# Substitutions at a nanobody interface with a DUF6894 protein

The target was a DUF6894 domain-containing protein from Alphaproteobacteria.

Target sequence: MPYYSFDLVVGEEFKNQGGIILEDIEVASDRADQLACELSQVKPELQQRGCAVRVTDRDQNEVYRTPLDPVPAWQR

Starting nanobody, numbered sequentially: QVQLQESGGGLVQPGGSLRLSCAASGSLFYIKDMGWYRQTPGNQRELVATIFSTGYTNYADSLKGRFTISRENAENTVYLQMNSLKPEDTAIYYCKYRTLDYGRPIYDYWGQGTQVTVSS

Predicted structure:
């Protein structure tokens, strides 16, 4: 089962949030969305600063990224 | 309300190719991924391929190399290129978009399906 690592992205900095073995990228992407929601709630100072959670695979490739403050498609 | 419409299905001989398209009508909040699933009678829908907002793609293991998922960058349109088609690829193919809303619930939107038939 593949390994995924999760980072909090603040500007150009990456703050590791840990890693875990998960079934596939769909599961990892859902976990990243949940983490982004949790971080936004627990650390309100991160809101509206363009922060994100990114997911990297074992080879350090970025396979998914989700914003802490998602915006509608028509506003992007 | 969002509606997804597939196109590009049909009848094709073994070894042939088809390109499926899926377009959204209506407003989507935030698209996390888009994908293709297929279903044969009496079976559950199975994953064919997913493409994420980052461009990362994921395929069912058995289909890797024959099928290619892609998207239009500025459009909410997803494609499936199917090459070297086999009779076992006969199915209804559905597109699926996964989206986020305020509070981050994940919503699934499904197309109505397009029939692909691979037969001599």
């Amino acid at each position: 089962m593949p390994y995924y690592s999760f980072d909090l992205v603040v500007g150009e900095e990456f703050k590791n949030q840990g890693g875990i073995i998960l079934e596939d990228i769909e599961v990892a992407s859902d976990r990243a969305d949940q983490l982004a929601c949790e971080l936004s709630q627990v650390k309100p100072e991160l809101q509206q600063r363009g922060c994100a959670v990114r997911v990297t695979d074992r080879d350090q490739n970025e396979v998914y990224r989700t914003p802490l403050d998602p915006v509608p498609a028509w506003q992007r | 309300q969002v509606q997804l419409q597939e196109s590009g299905g049909g009848l094709v001989q073994p070894g042939g190719s088809l390109r499926l398209s899926c377009a959204a009508s209506g407003s989507l909040f935030y698209i996390k991924d888009m994908g293709w699933y297929r279903q044969t009678p009496g079976n559950q829908r199975e994953l064919v391929a997913t493409i994420f907002s980052t461009g990362y793609t994921n395929y069912a293991d058995s289909l890797k190399g024959r099928f290619t998922i892609s998207r239009e960058n500025a459009e909410n349109t997803v494609y499936l290129q199917m090459n070297s088609l086999k009779p076992e690829d006969t199915a209804i193919y559905y597109c699926k978009y996964r989206t986020l809303d305020y509070g981050r619930p994940i919503y699934d939107y499904w197309g109505q399906g397009t029939q692909v038939t691979v037969s001599s």

All structures and effects described here came from a model that predicts structures, and binding was never measured.

## Around target Ile25 and Glu26

Trial 1 made p.Thr50Arg in the binder's CDR2, and predicted binding was stronger. Threonine had only grazed target Glu26, whereas the longer, positively charged arginine formed a salt bridge with it. This variant became the current lead.

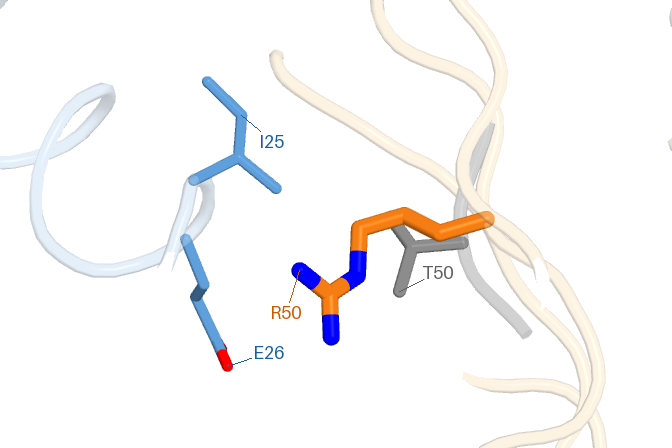
Substitution p.Thr50Arg, with the old side chain gray, the new one orange, and target Ile25 and Glu26 blue. In every panel, a dashed line is a polar contact in that particular model; the discussion ignores those that don't recur across predictions.

Trial 2 put p.Arg98Asn into CDR3, and predicted affinity fell sharply. Arginine had bridged target Glu26 and Asp30, which a short, neutral amide probably could not do. The variant had no reliable pose and was dropped.

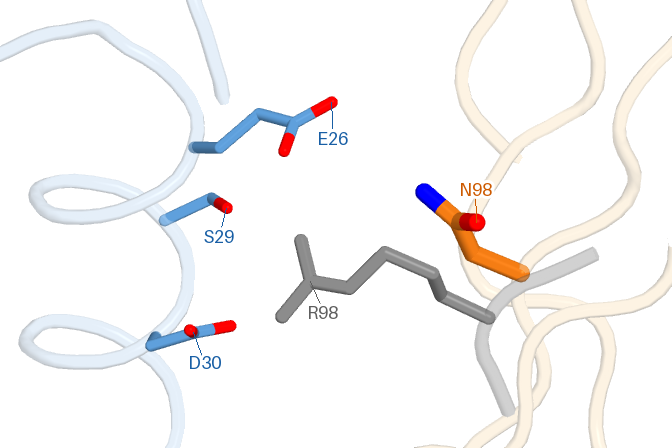
Substitution p.Arg98Asn beside target Glu26, Ser29 and Asp30.

Trial 3 combined p.Tyr30Arg and p.Asp33Leu in CDR1 with p.Phe52Ser in CDR2, and was predicted to bind far worse. Binder Tyr30 had rested on target Pro67 and Pro70, and binder Phe52 on target Ile25 and Tyr64. Both rings were gone, but with no trustworthy pose the cause stayed unclear. The current lead stood.

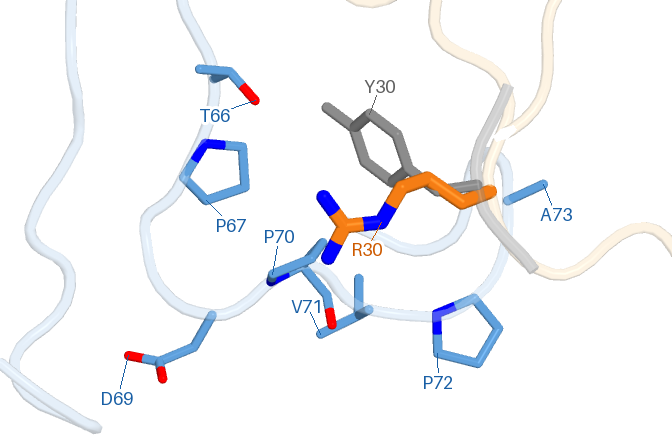
Substitution p.Tyr30Arg laid onto the earlier pose, near target Pro67 and Pro70.

Trial 4 joined p.Asp33Leu and p.Phe52Ser with p.Asn58Asp, and predicted affinity rose. Binder Leu33 lay against target Glu26, where aspartate had made no lasting contact and may have been repelled. Binder Ser52 traded ring packing for a hydrogen bond to the target's Val63 backbone, while binder Asp58 only brushed target Ile25. Binder Arg50 switched its salt bridge from target Glu26 to Asp24. All three substitutions entered the current lead, their separate effects unknown.

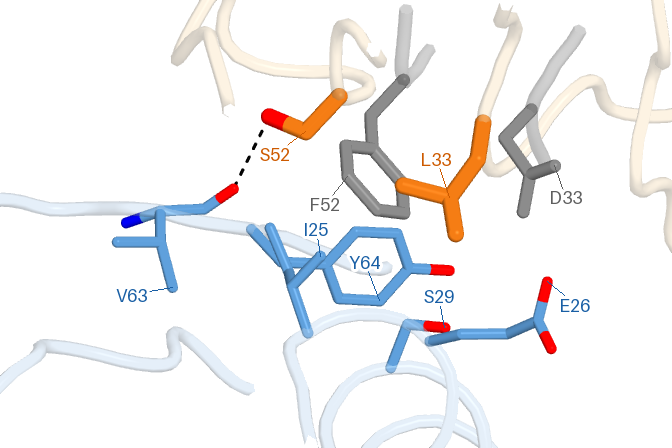
Substitutions p.Phe52Ser and p.Asp33Leu with target Ile25, Glu26, Val63 and Tyr64.

In trial 5, p.Ser52Gln was predicted to diminish binding greatly. Glutamine lost the hydrogen bond to the target's Val63 backbone and barely met the nearby side chains. It was probably too long to bond where serine's hydroxyl had, and serine stayed.

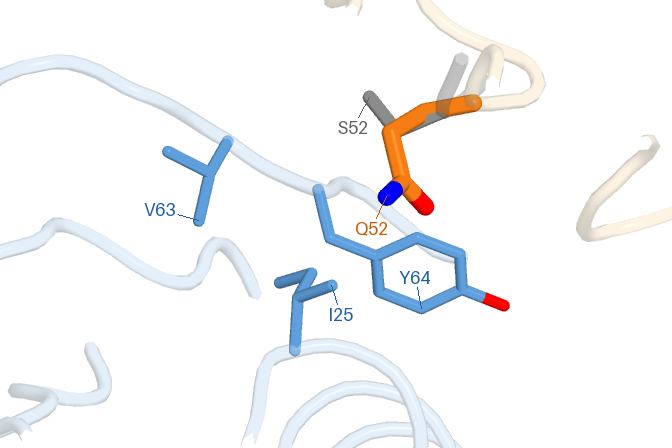
Substitution p.Ser52Gln near target Ile25, Val63 and Tyr64.

## The acidic helix and the proline-rich loop

Trial 6 brought together p.Arg50Ala, p.Arg104Lys and p.Ile106Arg, and predicted binding was weaker. In a shifted pose, binder Arg106 gained salt bridges to target Asp30 and Asp33. However, binder Ala50 could not bridge target Asp24, and binder Lys104 lost arginine's hydrogen bonds to the target backbone at Pro67 and Leu68. The new charge pairs apparently did not cover the losses, and nothing was kept.

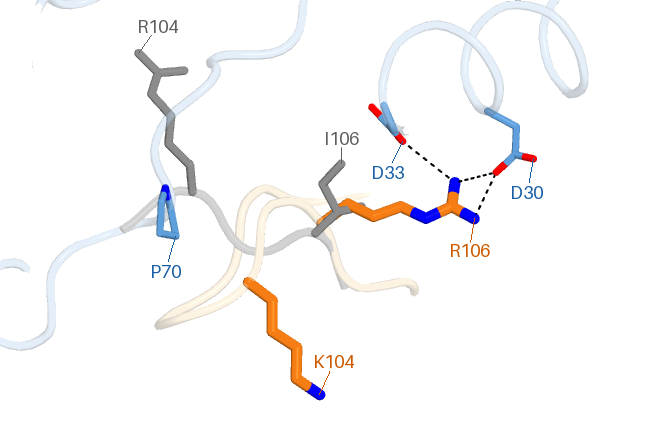
Substitutions p.Arg104Lys and p.Ile106Arg near target Asp30, Asp33 and Pro70, with the old binder laid onto the new pose.

Trial 7, with p.Tyr30Arg, p.Leu100Ile and p.Pro105Ala, was predicted to bind better. Binder Arg30 exchanged tyrosine's contacts with target Arg65 and Pro67 for a salt bridge to target Asp33 and hydrogen bonds to target Tyr64 and Thr66. Binder Ile100 leaned on target Asp33 as leucine had, binder position 105 still made no steady contact, and binder Phe29 left the target loop. Arginine plausibly suited the acidic helix, although it was not tested alone. The current lead took on all three substitutions.

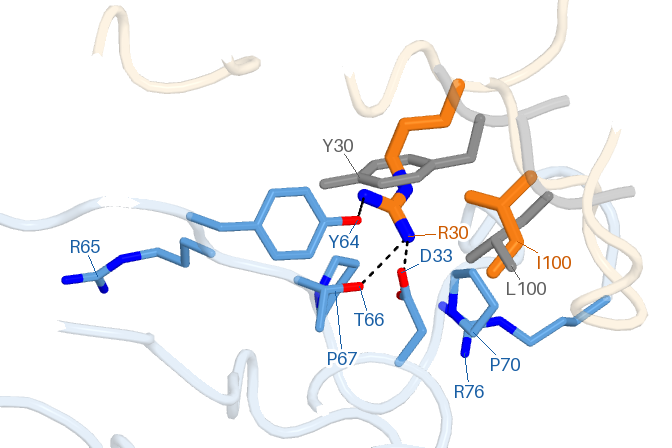
Substitutions p.Tyr30Arg and p.Leu100Ile with target Asp33, Tyr64, Thr66 and Pro67.

With p.Arg98Ile in trial 8, predicted affinity fell steeply. Isoleucine still touched target Glu26 but could not form salt bridges with it or with target Asp30. Together with the asparagine result, this suggested that the position needed arginine's charge and reach, and arginine remained.

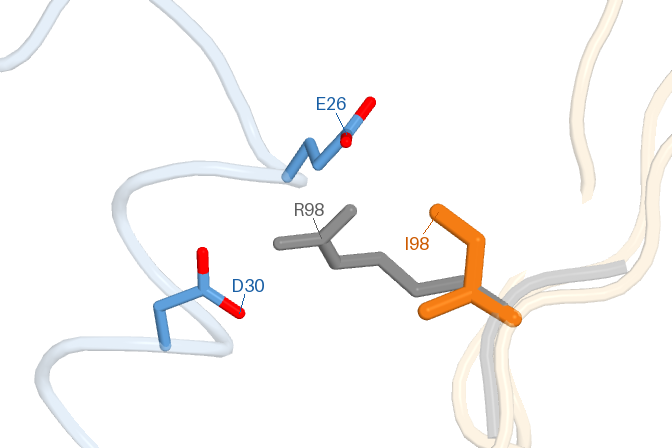
Substitution p.Arg98Ile beside target Glu26 and Asp30.

Trial 9 introduced p.Leu33Lys, which made predicted binding far weaker. Leucine had nestled against target Ile25 and Glu26, and the lysine variant could not be placed with confidence. Despite the nearby acid, this spot seemed to prefer a nonpolar side chain. Leucine was retained.

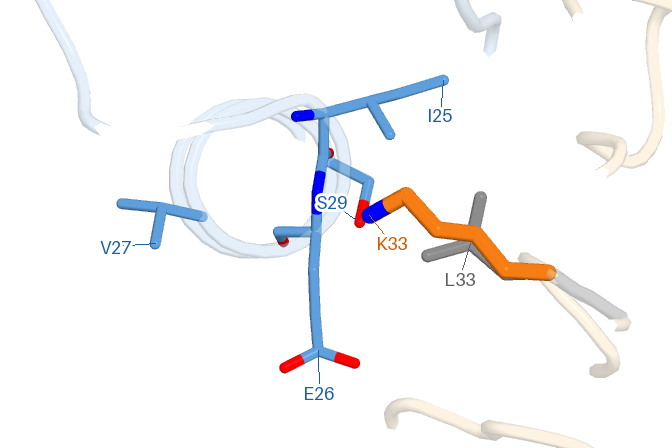
Substitution p.Leu33Lys laid onto the earlier pose, near target Ile25 and Glu26.

Trial 10 made p.Arg30Ile, p.Ser52Val and p.Arg104Leu, a set predicted to diminish binding severely. Binder Ile30 found no steady partner. Binder Val52 and Leu104 touched target Tyr64 and Cys37 respectively, but lost their predecessors' hydrogen bonds to the target backbone. Nonpolar contact seemed a poor replacement for these polar links, and the set was discarded.

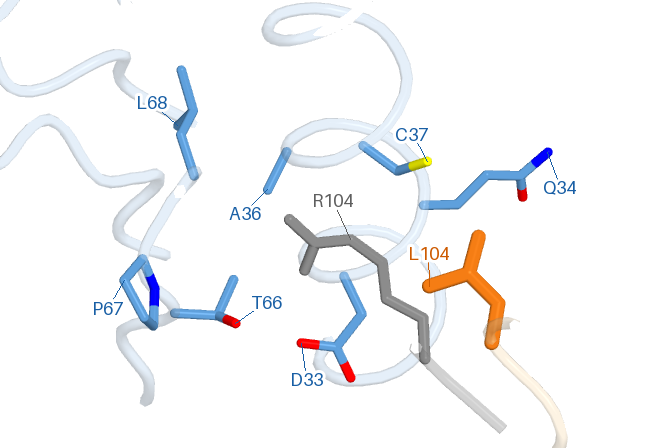
Substitution p.Arg104Leu among target Ala36, Cys37, Pro67 and Leu68.

Trial 11 carried p.Arg30Leu, p.Lys32Arg and p.Ser52Thr, and predicted binding was much weaker. Binder Arg32 preserved the salt bridges to target Asp30 and Asp33, and binder Thr52 still bonded to the target's Val63 backbone. Binder Leu30 lay on target Pro67 and Pro70 without arginine's polar contacts. That was the most visible loss, though the extra bulk at the other positions could also have mattered. The current lead was unchanged.

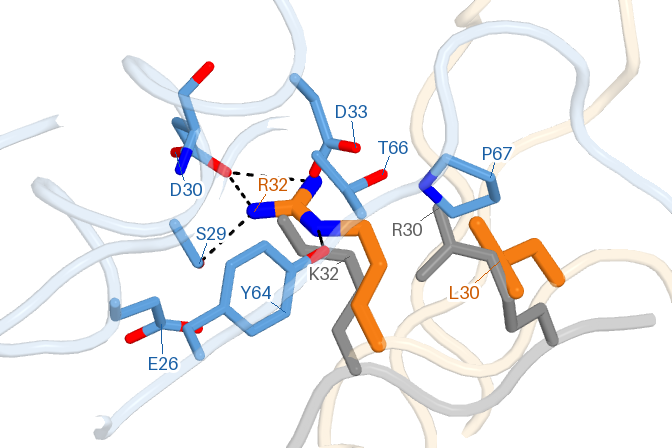
Substitutions p.Lys32Arg and p.Arg30Leu with target Asp30, Asp33, Tyr64 and Pro67.

## The strand around target Val63 and its neighbors

Trial 12 grouped p.Lys32Tyr, p.Thr54Arg and p.Tyr102Met, and predicted affinity fell a long way. In the current lead, binder Lys32 bridged target Asp30 and Asp33, binder Thr54 bonded to the target backbone at Glu62 and Val63, and binder Tyr102 bonded to target Gln75. The discarded variant gave no dependable pose to show which change mattered most.

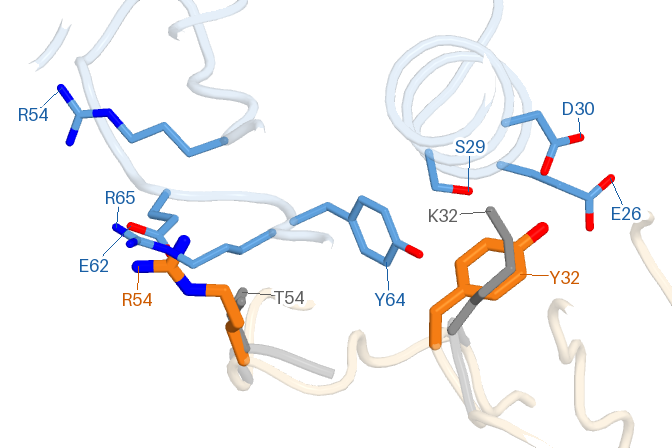
Substitutions p.Thr54Arg and p.Lys32Tyr laid onto the earlier pose, near target Asp30, Glu62 and Tyr64.

In trial 13, p.Leu33Phe, p.Arg50Gly and p.Ser52Ala gave a variant predicted to bind far worse. Phenylalanine kept leucine's partners, but glycine gave up the salt bridge to target Asp24, and alanine had no hydroxyl for the target's Val63 backbone. Binder Thr54 also let go of target Glu62 and Arg65, suggesting a wider loosening of CDR2. None of the three was adopted.

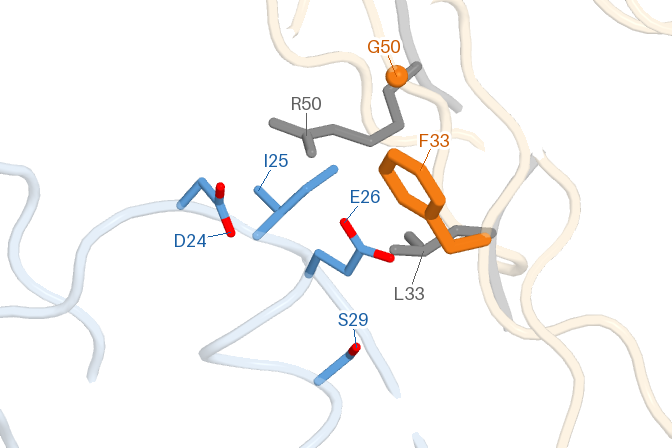
Substitutions p.Leu33Phe and p.Arg50Gly beside target Asp24, Ile25 and Glu26.

Trial 14 applied p.Lys32Asn, p.Tyr56Gly and p.Arg98His, leaving predicted binding far weaker. The set replaced two basic side chains facing the acidic helix and removed a ring that had covered target Ile25, Asn61 and Val63. Any of these might have been costly, but no credible pose emerged, and the current lead held.

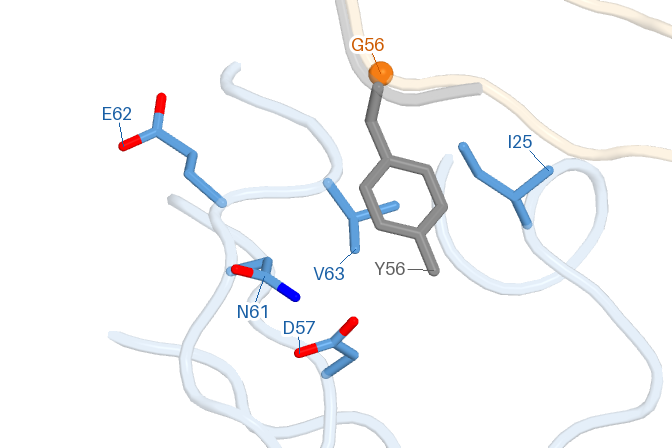
Substitution p.Tyr56Gly laid onto the earlier pose, near target Ile25, Asp57, Asn61 and Val63.

Trial 15 altered CDR3 with p.Tyr102Met, p.Arg104Glu and p.Ile106Thr, and predicted affinity fell. Binder Met102 lost hold of target Val71, Pro72 and Gln75, while binder Thr106 scarcely reached target Asp30. Binder Glu104 lost arginine's contacts and put a negative charge near target Asp33, where it may have been repelled. The variant was set aside.

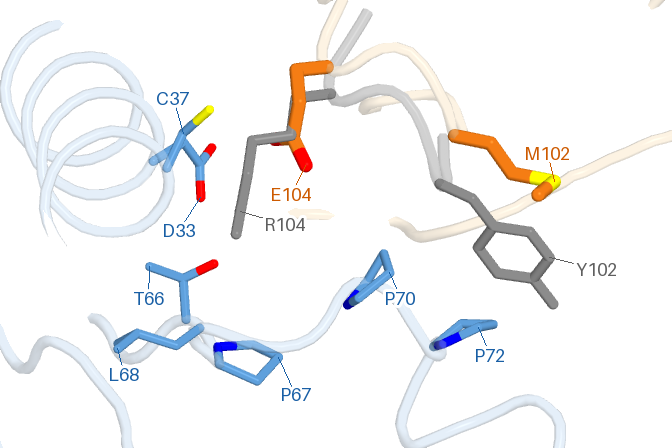
Substitutions p.Arg104Glu and p.Tyr102Met with target Asp33, Cys37, Pro70 and Pro72.

In trial 16, p.Tyr56Trp was predicted to diminish binding sharply. Tryptophan still lay on target Ile25 and Val63, but lost the contact with target Asn61 and the hydrogen bond to target Asp57. Tyrosine's hydroxyl and smaller ring probably fitted this site more closely, and tyrosine stayed.

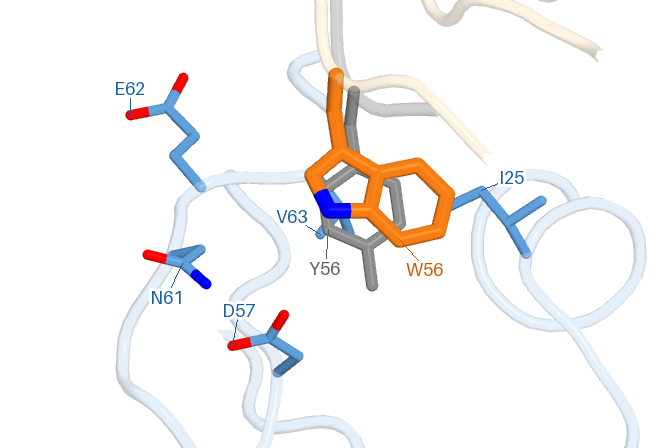
Substitution p.Tyr56Trp among target Ile25, Asp57, Asn61 and Val63.

Trial 17 made p.Tyr102His, and predicted binding was essentially unchanged. Histidine kept contact with target Val71 but not Pro72 or Gln75, implying that those lost contacts contributed little. The current lead kept its tyrosine.

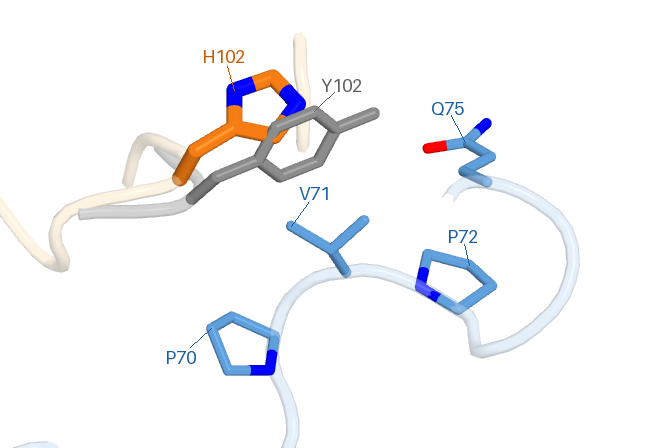
Substitution p.Tyr102His near target Val71, Pro72 and Gln75.

Trial 18 combined p.Arg30Ser, p.Thr54Asn and p.Tyr56Gly, and was predicted to bind much worse. Binder Ser30 lost the salt bridge to target Asp33, and binder Gly56 had no side chain to reach target Asp57. Binder Asn54 bonded to target Glu62 but lacked threonine's hold on the strand backbone. The losses may have added up, and none of the substitutions was kept.

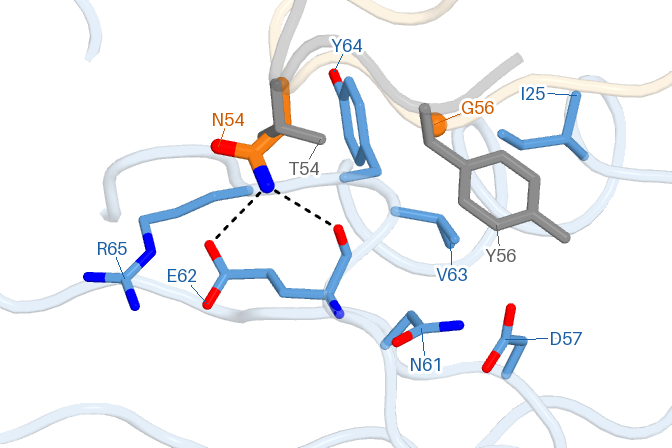
Substitutions p.Thr54Asn and p.Tyr56Gly with target Asp57, Glu62, Val63 and Tyr64.

With p.Ser53Asp, p.Tyr56Asp and p.Ile100Val in trial 19, predicted affinity fell heavily. Binder Asp53 settled against target Tyr64, but binder Asp56 retained only target Val63 as a partner, and the shorter binder Val100 hardly met target Asp33. Adding carboxylates near target Asp57 and Glu62 may have compounded the lost packing. This variant was also dropped.

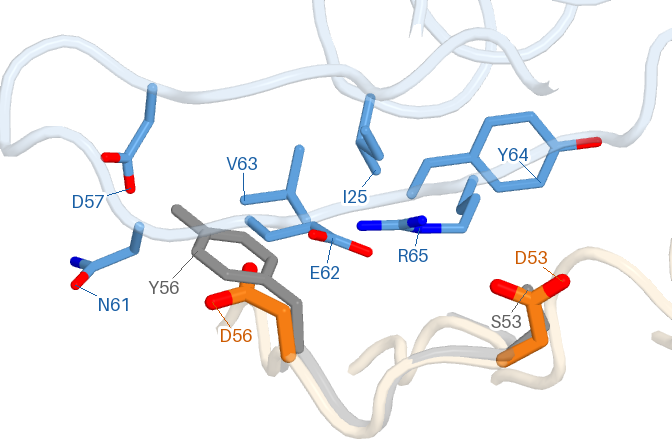
Substitutions p.Tyr56Asp and p.Ser53Asp near target Asp57, Glu62, Val63 and Tyr64.

## The whole interface

The best design came from trial 7 and carried p.Tyr30Arg, p.Asp33Leu, p.Thr50Arg, p.Phe52Ser, p.Asn58Asp, p.Leu100Ile and p.Pro105Ala. It was predicted to bind far better than the starting nanobody, with a confidently modelled interface.

Final sequence: QVQLQESGGGLVQPGGSLRLSCAASGSLFRIKLMGWYRQTPGNQRELVARISSTGYTDYADSLKGRFTISRENAENTVYLQMNSLKPEDTAIYYCKYRTIDYGRAIYDYWGQGTQVTVSS

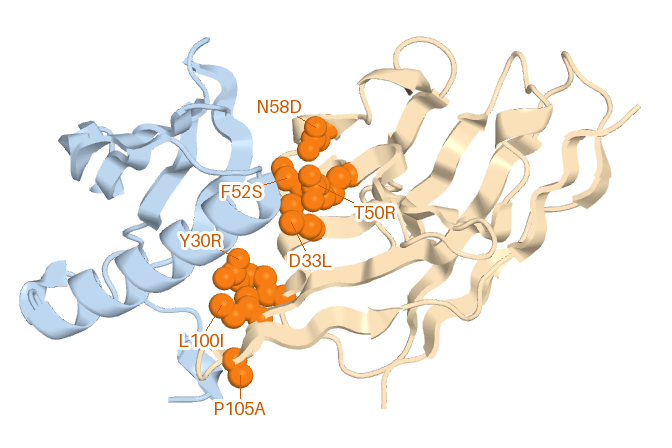
The final complex, with the target pale blue, the binder pale orange and the side chains that differ from the start as orange spheres.

The predictions favored long, positively charged binder side chains facing target Asp24, Glu26, Asp30 and Asp33. The evidence was most direct for binder Arg50 and Arg98, while binder Arg30 and Lys32 were only changed in combinations. The same caveat applied to binder Arg104, which bonded to the backbone of the target loop. Binder position 33 was an exception to the charge pattern, favoring leucine against target Ile25 and Glu26.

Along the target strand, the predictions favored small hydroxyl side chains, binder Ser52 and Thr54, for bonding to the backbone. Beside them, binder Tyr56 supplied both ring packing and a hydrogen bond to target Asp57. Binder position 102 was more forgiving and tolerated histidine.

The binder changes they disfavored were a neutral residue at 98, lysine at 33, glutamine at 52 and tryptophan at 56. Less certainly, they also argued against acids at 56 or 104 and against trading polar anchors for purely nonpolar contact.